Target, a TOBE domain-containing protein from Streptomyces radicis: MSYGVARTGNGWHITALNGVGVGQLVLDDRIRLRVGSHEIELRPPGAELVEGAVEGAGEGAAVAVELGMAPGLLRRVVAGVRVLDEGVLRVGFADGARLAAPSAAERVAWSLAVRGTAFFAPRPGGGLTVRLLN

Starting antibody Fv: VH: QVQLQESGPGLVKPSETLSLTCTVSGSSLDWYDWHWVRQPPGKGLEGLGVILDDGEPYYNSALMSRVTISKDNSKSQVSLKMSSLTAADTAVYYCARALGSGTMEVWGQGTTVTVSS VL: DIQMTQSPSSLSASLGDRVTISCSASQGIDGHVNWYQQKPDGTVKLLIYYNKYKQSGVPSRFSGSGSGTDYTLTISSLQPEDIATYYCQQSYSELLTFGGGTKLEIK

In silico complex, binder last:
Amino acid sequence: MSYGVARTGNGWHITALNGVGVGQLVLDDRIRLRVGSHEIELRPPGAELVEGAVEGAGEGAAVAVELGMAPGLLRRVVAGVRVLDEGVLRVGFADGARLAAPSAAERVAWSLAVRGTAFFAPRPGGGLTVRLLN
Amino acid sequence: QVQLQESGPGLVKPSETLSLTCTVSGSSLDWYDWHWVRQPPGKGLEGLGVILDDGEPYYNSALMSRVTISKDNSKSQVSLKMSSLTAADTAVYYCARALGSGTMEVWGQGTTVTVSS
Amino acid sequence: DIQMTQSPSSLSASLGDRVTISCSASQGIDGHVNWYQQKPDGTVKLLIYYNKYKQSGVPSRFSGSGSGTDYTLTISSLQPEDIATYYCQQSYSELLTFGGGTKLEIK
Repeated sequence: MSYGVARTGNGWHITALNGVGVGQLVLDDRIRLRVGSHEIELRPPGAELVEGAVEGAGEGAAVAVELGMAPGLLRRVVAGVRVLDEGVLRVGFADGARLAAPSAAERVAWSLAVRGTAFFAPRPGGGLTVRLLN
Repeated sequence: QVQLQESGPGLVKPSETLSLTCTVSGSSLDWYDWHWVRQPPGKGLEGLGVILDDGEPYYNSALMSRVTISKDNSKSQVSLKMSSLTAADTAVYYCARALGSGTMEVWGQGTTVTVSS
Repeated sequence: DIQMTQSPSSLSASLGDRVTISCSASQGIDGHVNWYQQKPDGTVKLLIYYNKYKQSGVPSRFSGSGSGTDYTLTISSLQPEDIATYYCQQSYSELLTFGGGTKLEIK
């Protein structure tokens, strides 16, 4: 099993990005988050961000992750990355915010590249493509 | 405000099974891993195991034959069962929430379990 | 298993002192270390995660540092509410382990 990538019962734990901030954004027709040498790619629409609970307030409403809001992801520290077998990407940030990207019916809505270790992408319509690199 | 509250019997006899419940308020059980940690009197913290966001458990290797961790999303509860108790299992038992592997950001207040005849 | 060796096991210091607590891992853990504070009433809270990040609400006097196998928690100016036992914990492997703890008292 490769470092920073572990199979679980219903998906994958990706620990390789934990403790690393979103250091760069590349914005074009997609949103690419560079997390150290790793990369999360989002292809709107579909992904949503929920701000975490703060003192005296509950969690925020879900907000679509589009190019206009994407700069707000810069410098957030990744606390956990999970990839579910049905093709959902989940990214938890240390500030409590949570990003979820589901599969799309007819297109690849996201990908995750764990440099030198693994590549993940949803299959259109559901399911997960996994490539382990050793 | 996320709150975790442990509950259980307090006093249990040797050879019996311990059953503890962690009731979670202010948080979904989804997205997070849930840990049980104990502390014998005068000693340090010892991790017992974790149930992952997808329901898969992992246990401390020294205890794995006696420990079961489960969760019930509809009741917002995480449970610990430990069989074949001895006096060495006397401890304060905590549950804790983690976002990301092993970073226990929210802890319960702990519940004391005494194993005595 | 990754063993975490914590020192000292107990420490007395005066208010305003700079306090350091050390934690050594049996192998390199790439900064995957957390620090916890346990108050005398048993309440546990996270202070520092991934070696260098402060949890929300943690005073600026707390900081973490180190690399490889050797890590340090620092309290830059000791306050009365800092009376507690401090634990390091590695999160490098899925089988989490804690240091033995450092009991901090005010002289």

The site is a face of target strands and their adjoining loops. Binder residues carry HC (heavy chain) or LC (light chain) and are numbered sequentially along each chain; bare residue names belong to the target. At the start, HC W31 lies against R90, V91, R98 and L99, while HC D33 and HC D53 form salt bridges with R82. CDR-H2 also reaches T8, G9, N10 and H13, and HC L99 covers A79 and G92. LC Y49, LC Y50 and LC Y53 span A94, N18, G19 and V77.

All structures and effects on binding are computational predictions, and none is measured.

Round 1 tries HC D53P+E56D. Provided both are present, the binder's hold is predicted to loosen sharply. The variant has no reliable pose. Proline cannot keep the salt bridge from HC D53 to R82 and may distort CDR-H2, while HC E56D shortens a side chain that hydrogen-bonds to the G9 backbone. This round alone cannot separate the two.

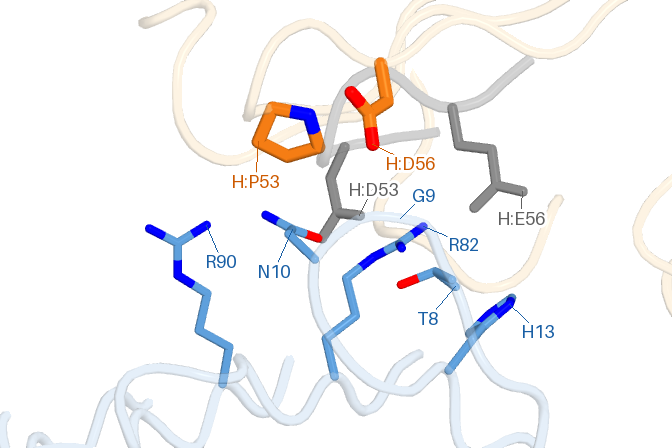
HC D53P+E56D near target T8, G9, N10, H13 and R82, with old side chains gray, new ones orange and target residues blue. In every panel, a dashed line is a polar contact in that particular model; the text follows the consensus of the predictions, so the two can differ.

Round 2, HC L52E + LC Y53N, is predicted to lower affinity. HC E52 trades leucine's packing on H13 for a hydrogen bond. LC N53 only grazes G19 and V77, where tyrosine packs on both and bonds to the G19 backbone. Lost nonpolar contact plausibly outweighs the new polar ones.

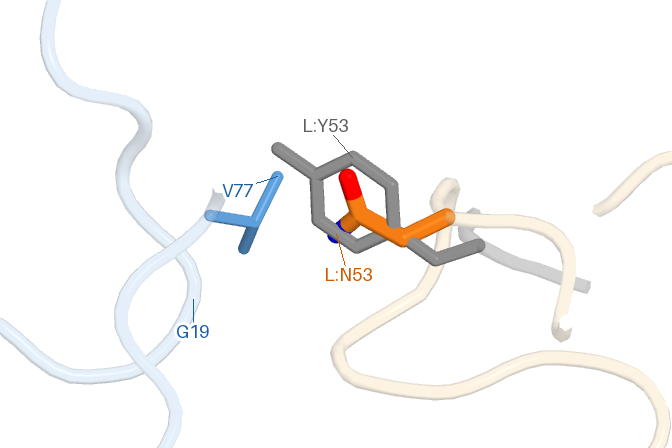
LC Y53N beside target G19 and V77.

Round 3 introduces LC Y92M, and the target is expected to find it an essentially unchanged partner. Methionine packs on Y3, which the tyrosine only brushes. Elsewhere, polar contacts with R90 and H13 appear while others with R98 and G9 vanish, perhaps cancelling out. The parent sequence stays.

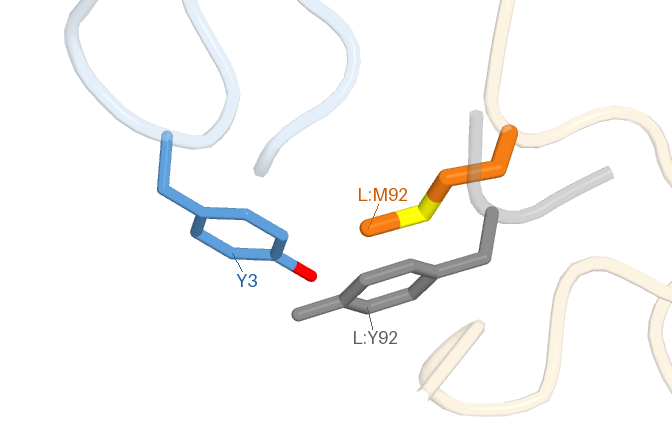
LC Y92M beside target Y3.

In round 4, LC Y50G+E94D seems to hurt predicted binding badly. No dependable pose emerges. Glycine removes the ring that rests on N18 and G19, whereas LC E94 has no steady contact to lose, making the missing ring the likelier cause.

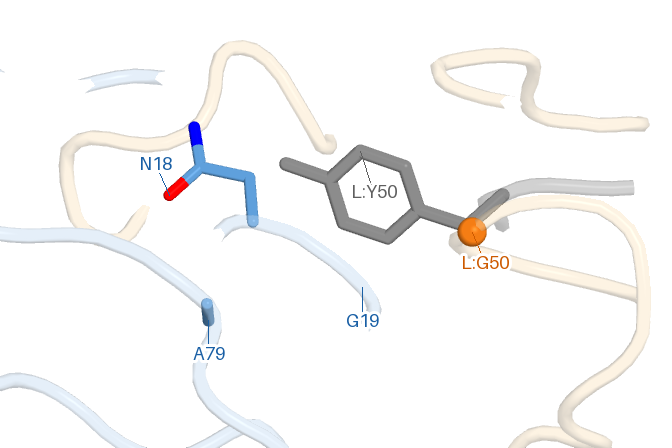
LC Y50G with target N18, G19 and A79.

When round 5 applies HC D33E + LC Y50R, modelled binding weakens greatly. Again the pose is uncertain. The longer glutamate may misalign the salt bridge to R82, and flexible, charged arginine probably substitutes poorly for a flat ring over N18 and G19.

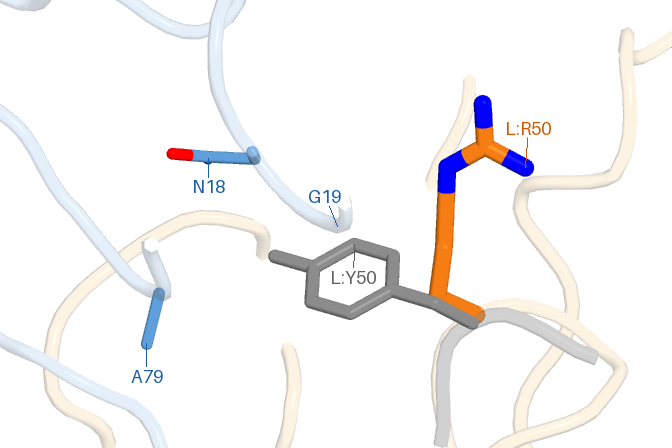
LC Y50R laid onto the earlier design's pose, near target N18, G19 and A79.

The predicted effect of HC E105R + LC D30R, in round 6, is stronger binding. Neither original acid contacts the target steadily. HC R105 now packs on A94 and hydrogen-bonds to its backbone, and LC R30 packs on Y3. Arginine's length and hydrogen-bond donors seem to suit these loops at the rim, though neither replacement is tested alone. HC L99 also shifts from A79 toward G96 and R98, and LC Y50 picks up V77. Both replacements enter the parent sequence.

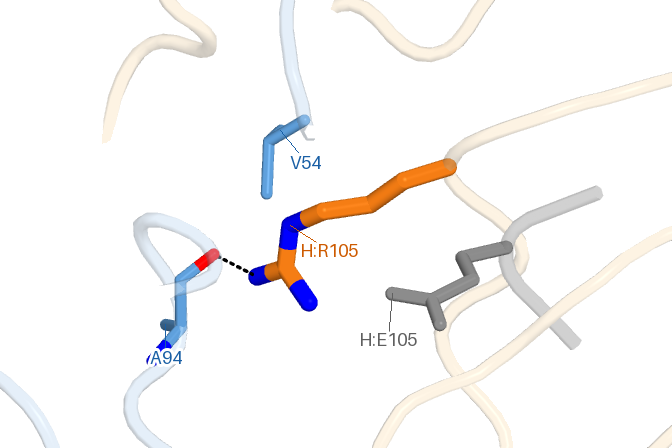
HC E105R with target V54 and A94.

Round 7 tries HC V106L + LC Y49F, and with these the predicted hold loosens. Leucine gains only a glancing touch on E55. Phenylalanine packs on A94 as tyrosine does, but lacks the hydroxyl, and HC L99 loses contact with G96.

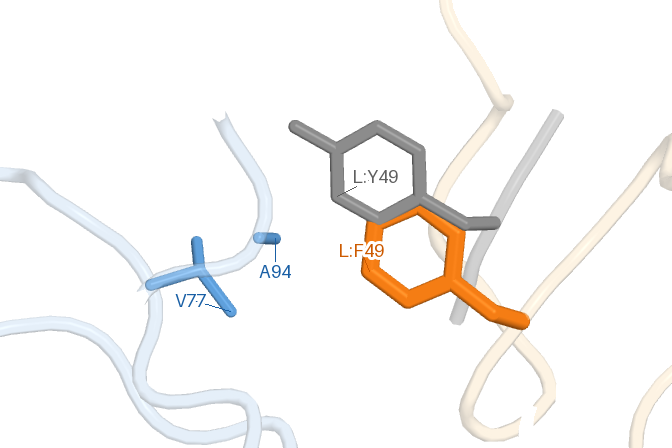
LC Y49F near target V77 and A94.

Round 8, HC L99R + LC Y50W, is computed to be strongly affinity-lowering. The complex cannot be placed with confidence. Arginine puts a positive charge where leucine packs on G92, G96 and the likewise positive R98. Tryptophan may be too bulky for tyrosine's place on G19 and V77. Either could be responsible.

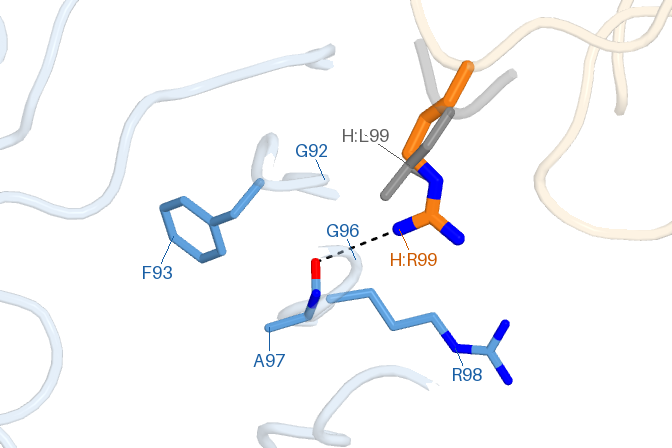
HC L99R among target G92, F93, G96, A97 and R98.

Round 9 takes LC Y49F alone, and the target is expected to find it a looser partner. The ring still meets A94, but HC R105 loses its backbone hydrogen bond there and LC Y50 slips off V77. The hydroxyl may help organize its surroundings, although the contacts lost differ from those in round 7. This replacement could account for that earlier decline too.

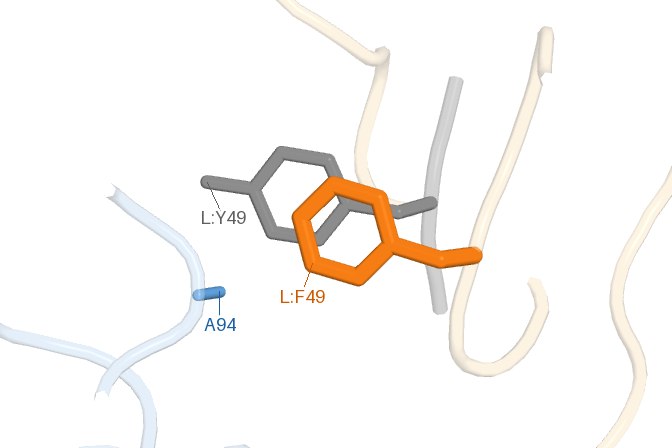
LC Y49F against target A94.

In round 10, HC Y32E+R97I appears to hurt modelled binding. HC Y32 skims E59 and R98, and the glutamate skims only R98. Isoleucine gives up the faint touch of HC R97 on A53, and LC Y50 leaves V77. Such small changes do not clearly explain the result.

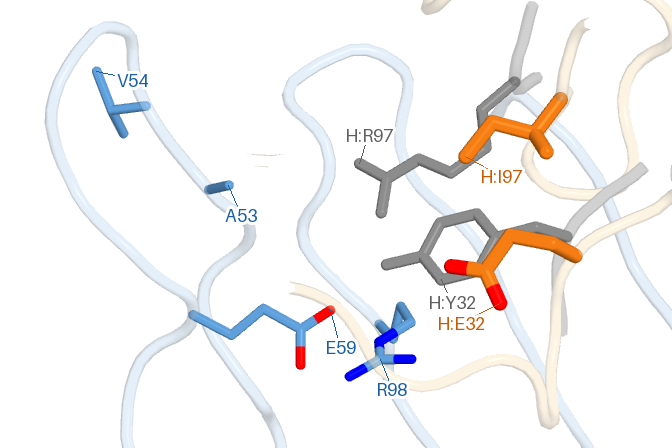
HC Y32E+R97I near target A53, V54, E59 and R98.

When round 11 applies HC L99Y + LC Y92P, predicted binding weakens. Tyrosine keeps G96 and R98 and adds a hydrogen bond to the G96 backbone, but gives up G92, while HC W31 loses target L99. Proline drops the light touch on Y3 and may constrain CDR-L3. The extra hydrogen bond apparently does not cover these costs.

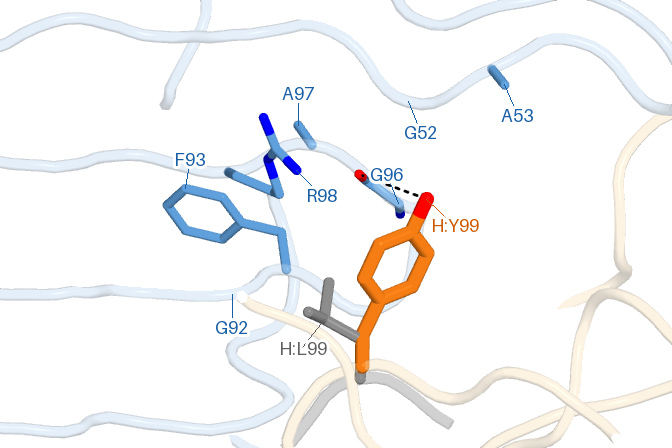
HC L99Y with target G92, G96, R98 and their neighbours.

The expected effect of HC L99I + LC Y50N, in round 12, is far weaker binding. No trustworthy pose results. Isoleucine branches closer to the backbone and may fit less well over G92 and G96, while asparagine offers G19 and V77 little surface. All four variants that replace LC Y50 fall steeply, which points to that tyrosine, though each carries a second replacement.

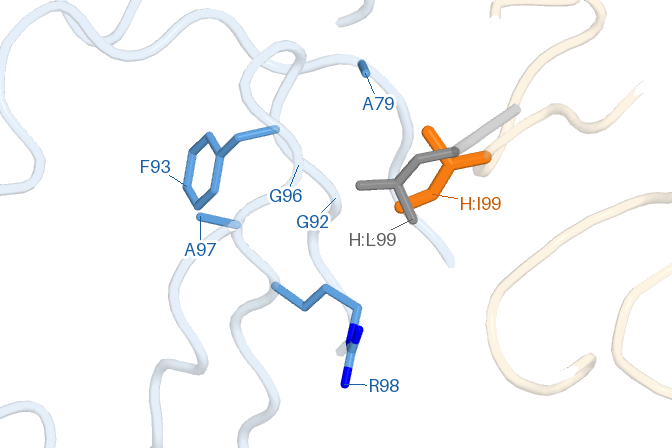
HC L99I near target A79, G92, G96 and R98.

Round 13 tries HC W31Y+S101A, and the modelled hold loosens. Tryptophan spans R90, V91, R98, L99 and A100, whereas the smaller tyrosine keeps only the two arginines. HC A101 exchanges serine's packing on A79 for a hydrogen bond between backbones. The shrunken aromatic footprint is the more plausible cause.

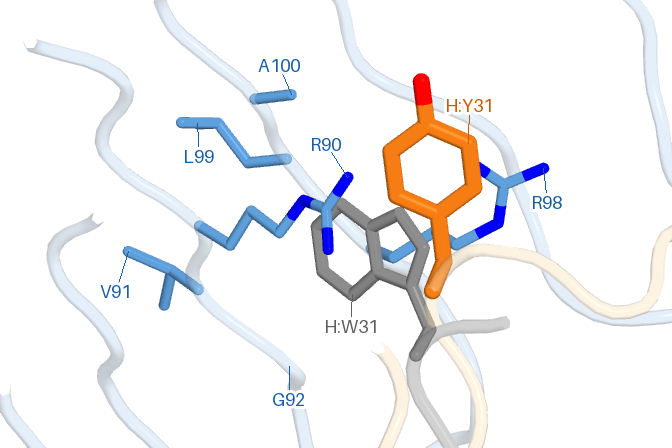
HC W31Y over target R90, V91, R98, L99 and A100.

Round 14, HC E56D + LC E94F, is predicted to enhance affinity. Neither glutamate has a steady contact in the parent sequence. The shorter HC D56 hydrogen-bonds to the G9 backbone, and LC F94 packs on A6, T8 and H13, a patch that seems to welcome a nonpolar ring. The credit cannot be divided, but the tolerance of HC E56D here suggests that proline causes the drop in round 1. Both replacements are carried forward.

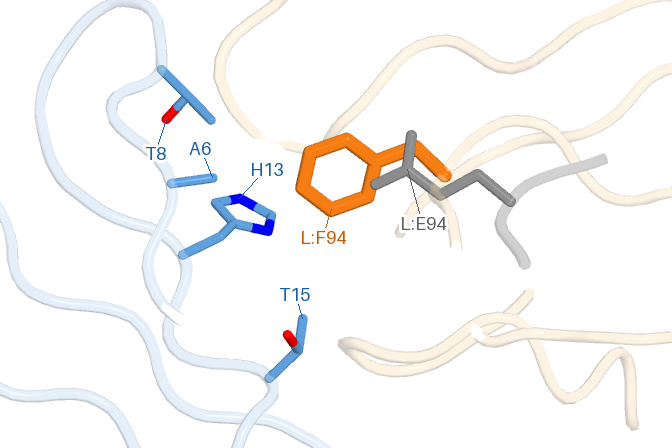
LC E94F with target A6, T8, H13 and T15.

Round 15 introduces LC S93E, and the target is expected to find it a tighter partner. Neither serine nor glutamate steadily touches the target, so direct contacts do not explain the gain. LC H32 newly packs on N18, hinting at an indirect adjustment of the loops. The replacement is kept.

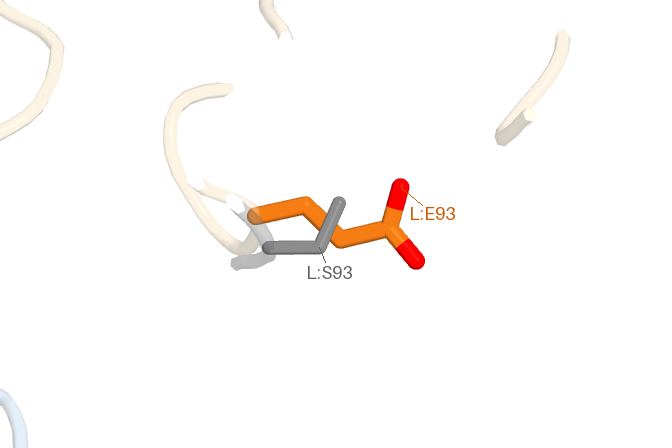
LC S93E, with no target residue close enough to be drawn.

The best design overall carries HC E56D+E105R and LC D30R+S93E+E94F. It has a confidently modelled interface and is predicted to bind far better than the start.

Final sequence: VH: QVQLQESGPGLVKPSETLSLTCTVSGSSLDWYDWHWVRQPPGKGLEGLGVILDDGDPYYNSALMSRVTISKDNSKSQVSLKMSSLTAADTAVYYCARALGSGTMRVWGQGTTVTVSS VL: DIQMTQSPSSLSASLGDRVTISCSASQGIRGHVNWYQQKPDGTVKLLIYYNKYKQSGVPSRFSGSGSGTDYTLTISSLQPEDIATYYCQQSYEFLLTFGGGTKLEIK

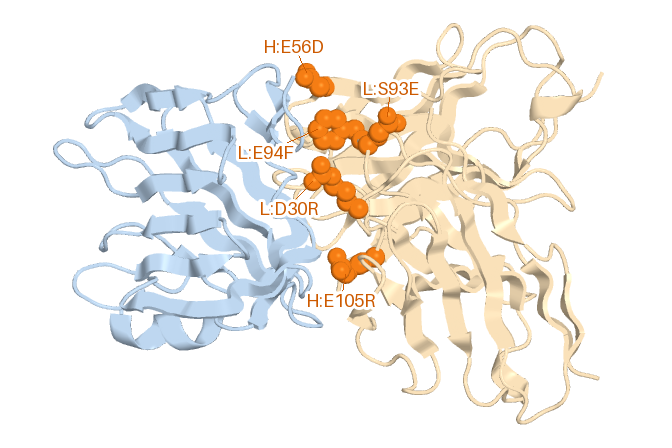
The whole final complex, with the target pale blue, the binder pale orange and side chains that differ from the start as orange spheres.

Against this target, the predictions favor broad nonpolar contact over the strands: tryptophan at HC 31 across R90, V91 and R98 to A100, leucine at HC 99 over G92, G96 and R98, and tyrosines at LC 49, 50 and 53 along A94, N18, G19, A79 and V77. They favor acidic side chains facing the arginines, with HC D53 and HC D54 pairing with R82 and HC D30 with R90 in the final model. Around the rim they favor arginines at HC 105 and LC 30, aspartate at HC 56, glutamate at LC 93, and nonpolar packing on H13 from HC L52 and LC F94.

They disfavor removing the LC Y49 hydroxyl and, on evidence from paired replacements, changing LC Y50 or HC L99, shrinking HC W31 or LC Y53, or putting proline at HC 53. Variants that trade established packing for a new hydrogen bond tend to fare worse in the models.